Designing a minibinder against the bacterial disulfide-bond oxidoreductase YfcG

The target, YfcG: MMKLYFDPQSRSQVAKWMLDEAGVDYEIVPTLIREKAHKKPDYLKINPAGKLPALVDGRTRVFENAAICMYVAEKFPQARLAPSVGSPDRGRYLSLMVYSTAQLEPSMGDSLLGLHSNNSARGWTHFEQAKDAVERELGYGPYLFGAQFTAADVMIGSMFIWHRAFGGRSNRPKIDAYIDRLQARPKGMKFG

The starting binder, 63 residues long: MRMLFELLDTMSREDRQEFARLAEAAFDDGDDSSPDALEFRKKFGLTREEFRAIADTFMRFFV

Predicted complex (target, then binder):
């Protein structure tokens, strides 16, 4: 039985969403931030960053939301949550999985904190440019890979859903409509 | 009641960085009564309860 280390008031909701979309059985292991459970020695053996989520599958440990999503999509290919290895879409899929954590999330965090550096030594873009890129990659939609919902939608979509849930505004009607479509899915990530 | 992002929009870059530091102290250590925290709350018209709620929300966005 796969075990998800989870606090409902954290970004571990992203990994839960992926597992629910995959339609697989898993156990929730409550790991409450208010109790500092994510910082205890036993948890740090699973995820050395002391962050949520983490997934344990037998002897396998997976941490980082993007890695968990990729692991789940590969373990359960029948769920069709990723482009096939070797398909023309596979490269862009890998790029978008990484883009979510390497470009979108840090640029969103900078925007929240009022950090406006255009320093070329920085390895990530600005939030406005990240939104531009997501809109271009979304195209006509409905999802990032057309009709096929994938883990890339979980990763990219969840950052915007999380942002909006905390009162953030994308100021992009195309992104807002995309978020609405994602939250309308039966298994879609919902706050409230 | 102010929403987190509405309040952040009213802050200068320096005030956001100060808020982030004070929010972390409140979230991690329960320290919301330092002279800096009291001055910040006065500047932005926040009760202790409002500050703690907004600080908690801010910190939870990043976890």
């Amino acid at each position: 039985m796969m075990k998800l280390y989870f606090d409902p008031q954290s970004r571990s909701q992203v990994a839960k969403w992926m597992l629910d979309e995959a339609g697989v059985d898993y156990e929730i292991v409550p790991t409450l931030i208010r109790e500092k459970a994510h910082k205890k020695p036993d948890y740090l053996k699973i995820n050395p960053a002391g962050k949520l989520p983490a997934l344990v599958d037998g002897r396998t440990r997976v941490f980082e939301n993007a890695a968990i999503c990729m692991y789940v999509a590969e373990k359960f290919p029948q769920a069709r949550l990723a482009p096939s290895v070797g398909s023309p879409d596979r490269g862009r899929y890998l790029s978008l999985m990484v883009y979510s954590t390497a470009q979108l999330e840090p640029s969103m965090g900078d925007s929240l904190l009022g950090l406006h550096s255009n320093n070329s030594a920085r390895g990530w873009t600005h939030f406005e440019q990240a939104k531009d890129a997501v809109e271009r990659e979304l195209g006509y939609g409905p999802y990032l890979f057309g009709a096929q919902f994938t883990a890339a939608d979980v990763m990219i979509g969840s950052m915007f859903i999380w942002h909006r849930a905390f009162g953030g505004r994308s100021n992009r009607p195309k992104i807002d409509a995309y978020i609405d479509r994602l939250q309308a899915r039966p298994k879609g990530m919902k706050f409230g | 009641m102010r929403m987190l992002f509405e309040l952040l929009d009213t802050m200068s870059r320096e005030d956001r960085q100060e808020f982030a530091r004070l929010a972390e102290a409140a979230f991690d250590d329960g320290d919301d009564s330092s002279p800096d925290a009291l001055e910040f709350r006065k500047k932005f018209g926040l009760t202790r309860e409002e500050f703690r709620a907004i600080a908690d929300t801010f910190m939870r966005f990043f976890v």

The site has a largely hydrophobic part, formed by target residues M108, L112, L113, W162, H163 and F166 and bordered by loops at G114 to H116 and G167 to G168. A more polar part includes the target's D7, Q9, R11, R34 and K36, with the nonpolar I33 among them. The binder meets these surfaces with helices 1, 2 and 4 and its C-terminal end.

All structures and effects on binding described here are computed rather than measured, with each verdict resting on how a structure prediction model rates the interface. Each step makes one replacement in the template, meaning the best design so far, and is compared with that template.

1. D28V puts a branched hydrophobic residue in binder helix 2, where D28 makes a hydrogen bond through its backbone to the target's K36. The variant ranks worse, and the template is kept. The model cannot place the new binder with confidence, so its contacts offer no explanation. Valine's low preference for helices is one possible cause, since a side chain can disturb even a bond made by the backbone.

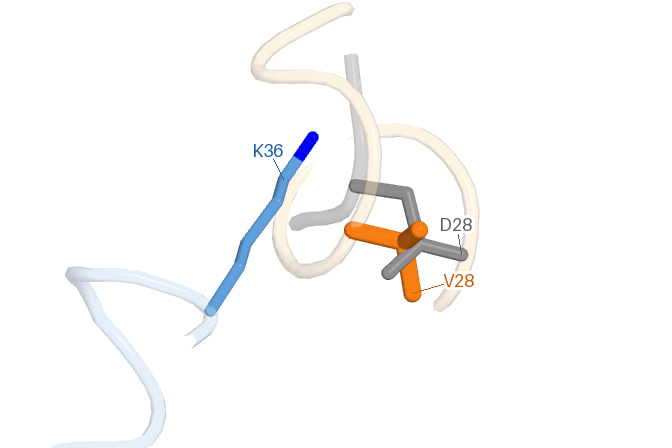
D28V beside the target's K36, with the old side chain in gray, the new one in orange and target residues in blue. These views use one predicted model apiece and draw its polar contacts as dashes; only those that persist from model to model count as bonds in the text.

2. R16I, also in helix 2, replaces an arginine that hydrogen-bonds to the backbone of the target's S111 and rests against L113. The result is a poorer predicted binder and is set aside. No reliable bound arrangement emerges. An isoleucine side chain cannot donate a hydrogen bond, so the loss of arginine's long reach to the target backbone is a plausible reason.

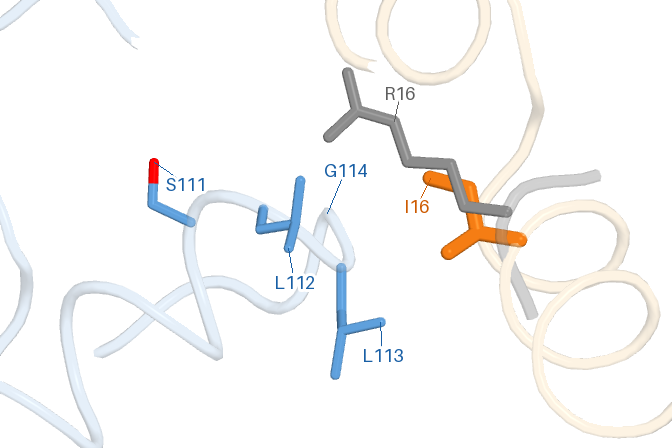
R16I with the target's S111, L112, L113 and G114.

3. L8R changes a leucine in binder helix 1 that lies against the target's L112. The replacement is predicted to be harmful and is not kept. The binder's position becomes uncertain, leaving no new contacts to interpret. A longer, charged side chain may be hard to accommodate so close to a hydrophobic target residue.

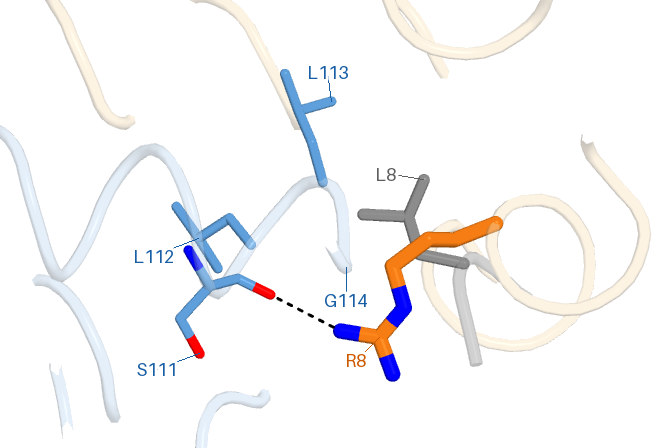
L8R near the target segment from S111 to G114.

4. T57S removes a methyl group from a threonine in binder helix 4 that touches the target's F166. The ranking is about the same, so the template retains T57. Serine still touches F166, while the binder's L4 gains contact with that ring and the backbone of its F62 bonds to the target's K51. The methyl group seems to contribute little.

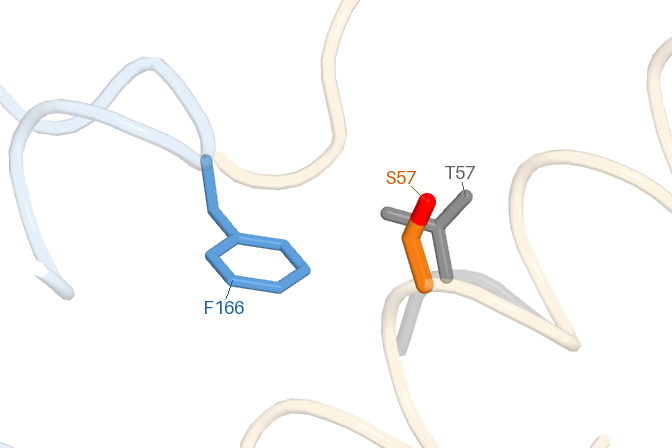
T57S next to the target's F166.

5. V63F enlarges the binder's C-terminal residue, which shares a backbone-to-backbone hydrogen bond with the target's R11 and leans on I33. The change is predicted to be harmless but brings no clear gain, and V63 stays. Phenylalanine keeps both interactions and reaches the target's H38, and the binder's D28 forms a salt bridge with the target's K39. Added contacts, then, need not raise a design's rank.

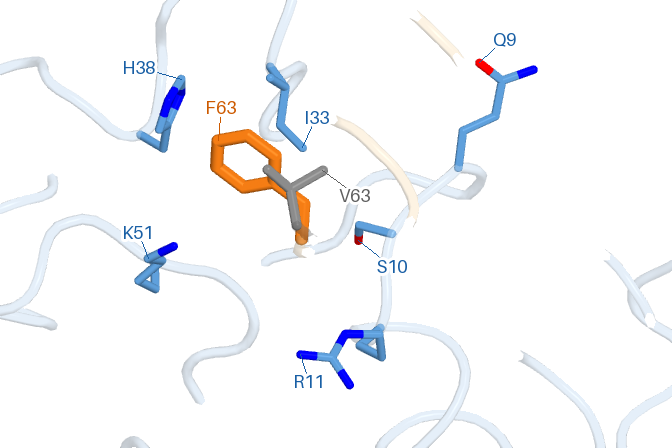
V63F among the target's Q9, S10, R11, I33, H38 and K51.

6. L8A shortens the helix 1 leucine that lies against the target's L112 to a single methyl group. The modelled interface improves greatly, and this variant becomes the template. A8 only grazes L112, but the binder's L4 now meets that residue and its F5 reaches the target's M108. A small side chain probably lets helix 1 settle more snugly onto the hydrophobic surface. That reading also fits the poorer result with bulky arginine: a position can matter for the room it leaves its neighbours.

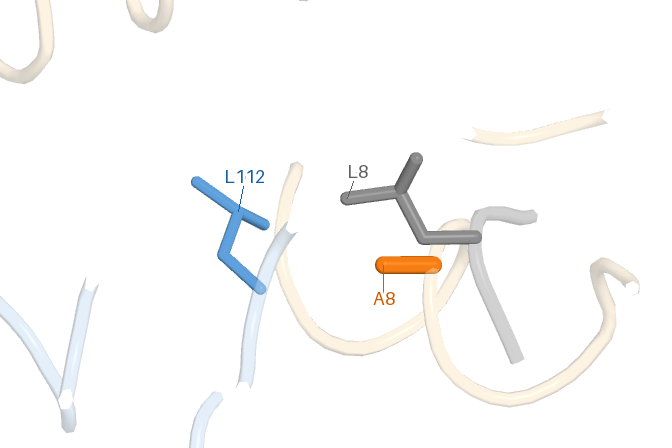
L8A beside the target's L112.

7. R60Y replaces an arginine in binder helix 4 that forms a salt bridge with the target's D7, touches Q9 and bonds to its backbone, but also sits near the positive R34. The variant ranks worse than the template and is dropped. Tyrosine lies against the target's Q9 and I33 and hydrogen-bonds to R34. Removing the like-charge pairing apparently does not repay the loss of the salt bridge and the backbone bond.

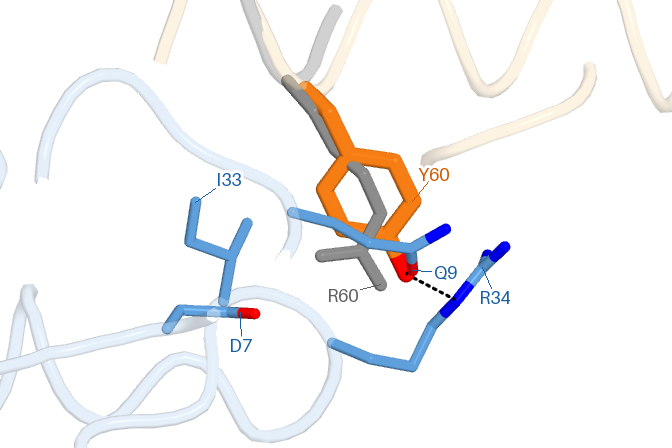
R60Y with the target's D7, Q9, I33 and R34.

8. F27A removes the aromatic ring with which binder helix 2 contacts the target's I33. This gives a far poorer predicted binder, so F27 remains. Alanine has no consistent contact with the target. Elsewhere the binder's F5 loses the target's M108 and its F61 loses Q9 and S10, although new contacts form with the target's L115, H116 and F166. Such scattered changes suggest that the ring helps to seat the whole binder as well as covering I33.

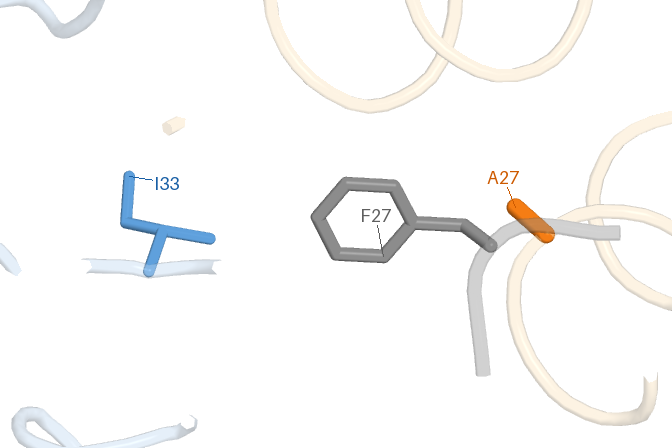
F27A next to the target's I33.

9. R13D reverses the charge of a helix 2 residue that, in the current template, only brushes the target's L113, G114 and L115. The design ranks better and becomes the template, now carrying both L8A and R13D. Aspartate sits against the target's G114 and hydrogen-bonds to H116. The likely gain is that a short side chain with a definite polar partner suits this loop better than a long, flexible one without.

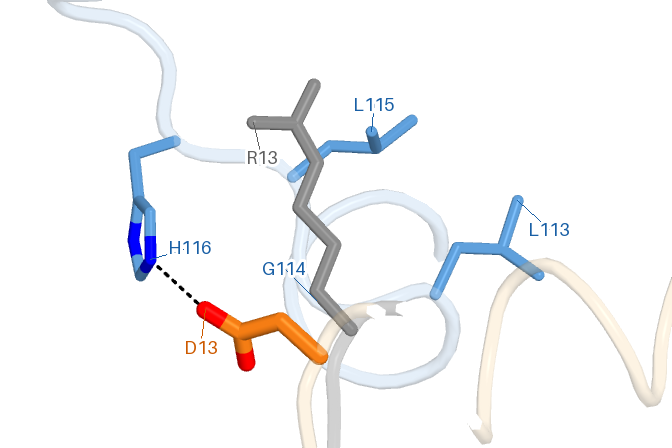
R13D alongside the target's L113, G114, L115 and H116.

10. R60Y is now made in the template that carries D13. Here the binder's R60 touches the target's Q9 and I33, keeps its bonds to D7 and the Q9 backbone, and remains close to R34. The modelled interface deteriorates, and arginine is retained. Tyrosine again touches Q9 and I33 and bonds to R34. The binder also gains a backbone bond from F27 to the target's R34 and a salt bridge from D28 to the target's K36, while its own R52 comes near the like-charged R34. The same result in two templates strengthens the inference that arginine's polar bonds are worth more than these substitutes.

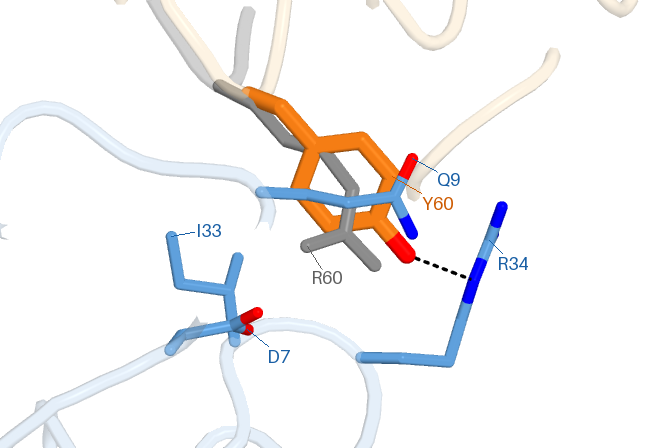
R60Y in the D13 template, with the target's D7, Q9, I33 and R34.

11. F5S puts a small polar residue in binder helix 1. The original ring contacts the target's M108, L112, H163, F166, G167 and G168, and the backbone at this position bonds to that of F166. The replacement is predicted to be very harmful and is discarded. Serine touches only G167, and the binder's M3 and L4 lose packing too, though its F61 picks up the target's M108 and L112. The close fit of the phenyl ring probably anchors this end of the helix.

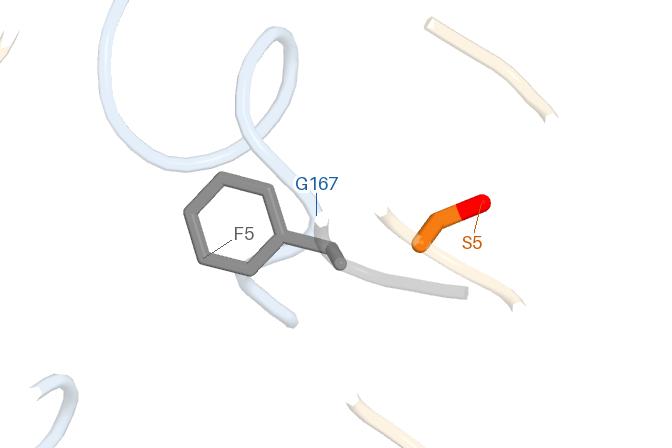
F5S near the target's G167, with the old binder superimposed on the new pose.

12. F5W places a larger aromatic ring at the same position, where phenylalanine lies between the target's M108 and L112 and the stretch from H163 to G168. The variant ranks far worse, leaving the template unchanged. Tryptophan keeps all of phenylalanine's partners and adds the target's S111, so the local contacts do not explain the result. Farther away, the binder's F61 leaves the target's Q9 and S10 for M108 and L112. The extra bulk may alter how the rest of the binder sits.

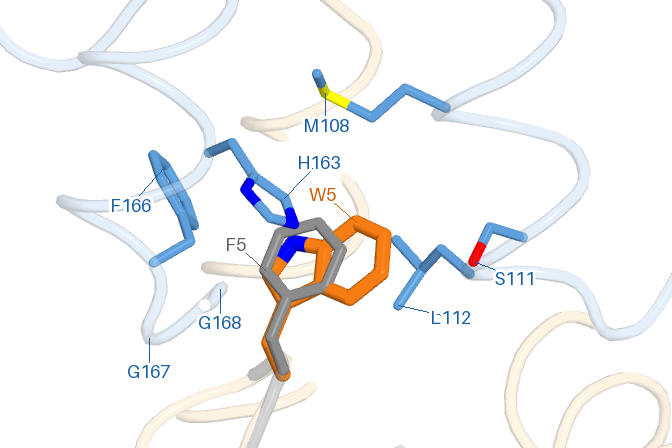
F5W among the target's M108, S111, L112, H163, F166, G167 and G168.

13. L4V shortens a helix 1 leucine that touches the target's L112 and shares a backbone hydrogen bond with F166. The new design is a poorer predicted binder and is not carried forward. Valine preserves the backbone bond, but its side chain meets F166 instead of L112. It may be too short to reach L112, and its branching close to the backbone may also suit the helix less well.

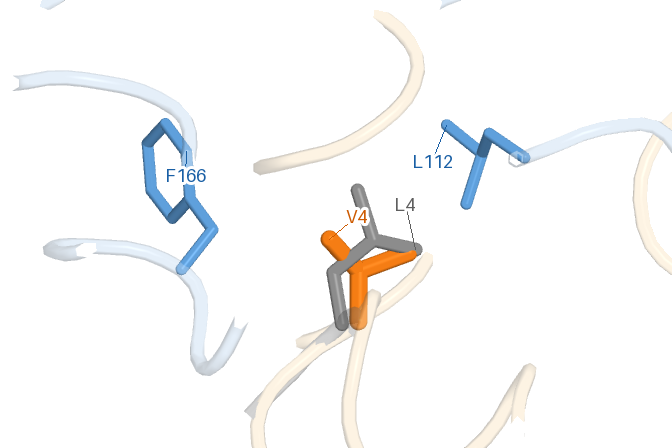
L4V with the target's L112 and F166.

14. T57S is made in the template containing A8 and D13, where the threonine still rests on the target's F166. The modelled interface is essentially no better or worse, and T57 stays. Serine maintains the contact, as it does in step 4, which suggests that either small hydroxyl-bearing residue can serve here.

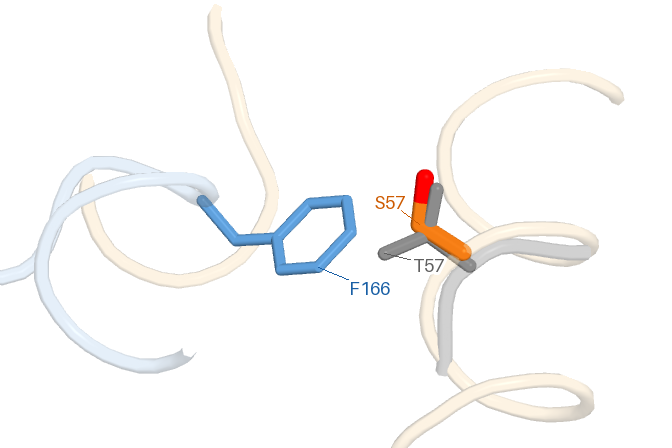
T57S in the A8 and D13 template, beside the target's F166.

15. F5T introduces a small, branched polar residue in place of the binder ring that contacts the target's M108, L112, H163 and F166 to G168. The modelled interface deteriorates sharply, so F5 is kept. Threonine hydrogen-bonds to the backbone of the target's G167 and touches R169, and the binder shifts. Its M1 now meets the target's A165 and F166, while its M3 and L4 lose their earlier packing. Taken with serine and tryptophan, this suggests that the site favors phenylalanine's particular size and shape.

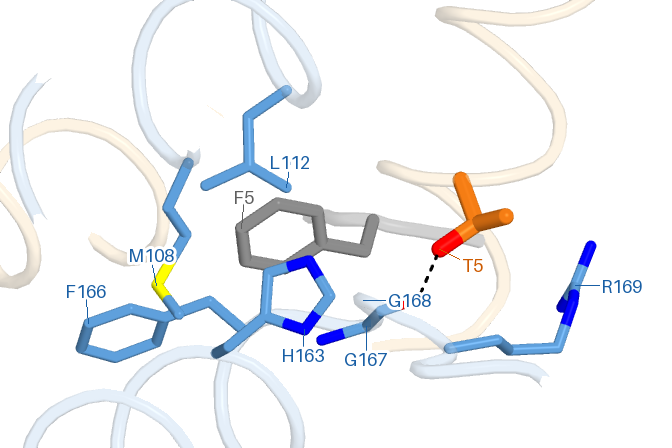
F5T with the target's M108, L112, H163 and F166 to R169.

16. F61M exchanges a ring in binder helix 4 for a flexible hydrophobic chain. In the template, F61 touches the target's Q9, S10, W162, F166 and F191. The replacement is predicted to be strongly harmful and is not adopted. Methionine holds on to only W162 and F166, and the binder's neighbouring F62 loses its contact with F166. A broad, rigid ring seems to span this aromatic patch and the adjoining loop in a way that methionine cannot.

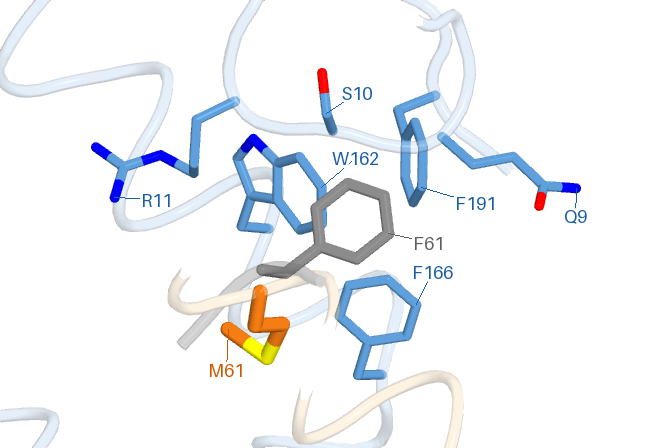
F61M among the target's Q9, S10, R11, W162, F166 and F191.

17. R16W puts a bulky aromatic residue in place of the helix 2 arginine that bonds to the backbone of the target's S111 and lies along L113. The variant ranks far worse, and the template stands. As with isoleucine, the model finds no dependable placement for the binder. Tryptophan can donate a hydrogen bond, but its rigid ring probably cannot reproduce arginine's reach and geometry.

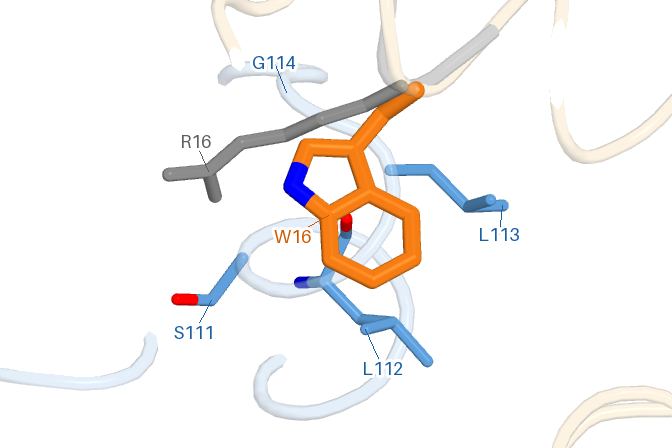
R16W near the target's S111 to G114, with the variant superimposed on the earlier design's pose.

The best design overall is the template from step 9. It carries L8A and R13D, ranks far better than the starting binder and has a confidently predicted interface.

Its sequence: MRMLFELADTMSDEDRQEFARLAEAAFDDGDDSSPDALEFRKKFGLTREEFRAIADTFMRFFV

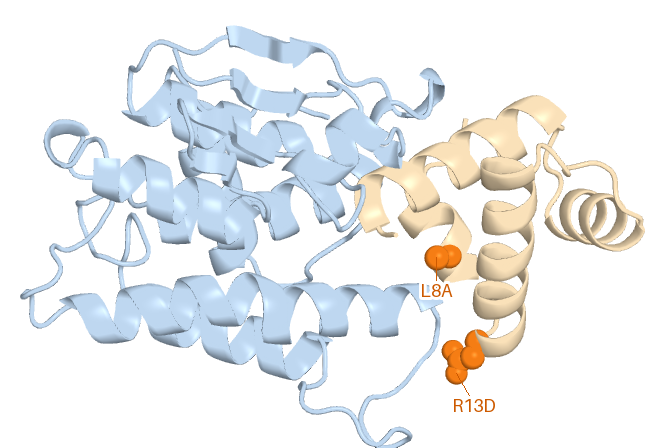
The whole final complex, with the target in pale blue, the binder in pale orange and the side chains changed by L8A and R13D as orange spheres.

The predictions favor a binder that covers YfcG's hydrophobic surface with well-fitted phenylalanines. Binder F5 lies among the target's M108, L112, H163 and F166, binder F61 spans the target's W162, F166 and F191 and the loop at Q9 and S10, and binder F27 covers the target's I33. Every replacement tried at these positions carries a large predicted cost. The binder's F58 and F62 also lie on the hydrophobic surface, though neither is tested by replacement. In helix 1, leucine is preferred to valine at position 4, and alanine to leucine or arginine at position 8, probably because it leaves room for its neighbours to pack.

Around this core, the predictions favor polar side chains with definite partners: binder R16 with the target's S111 backbone, binder R60 with the target's D7 and Q9 backbone, and binder D13 with the target's H116. Binder position 57 accepts threonine or serine, and position 63 valine or phenylalanine. The changes to avoid are shrinking or enlarging F5, removing the rings at 27 and 61, placing a long side chain at 8 or valine at 28, and trading the bonded arginines for hydrophobic or aromatic residues. On this target, predicted binding appears to depend more on how well each side chain fits than on how many neighbours it touches.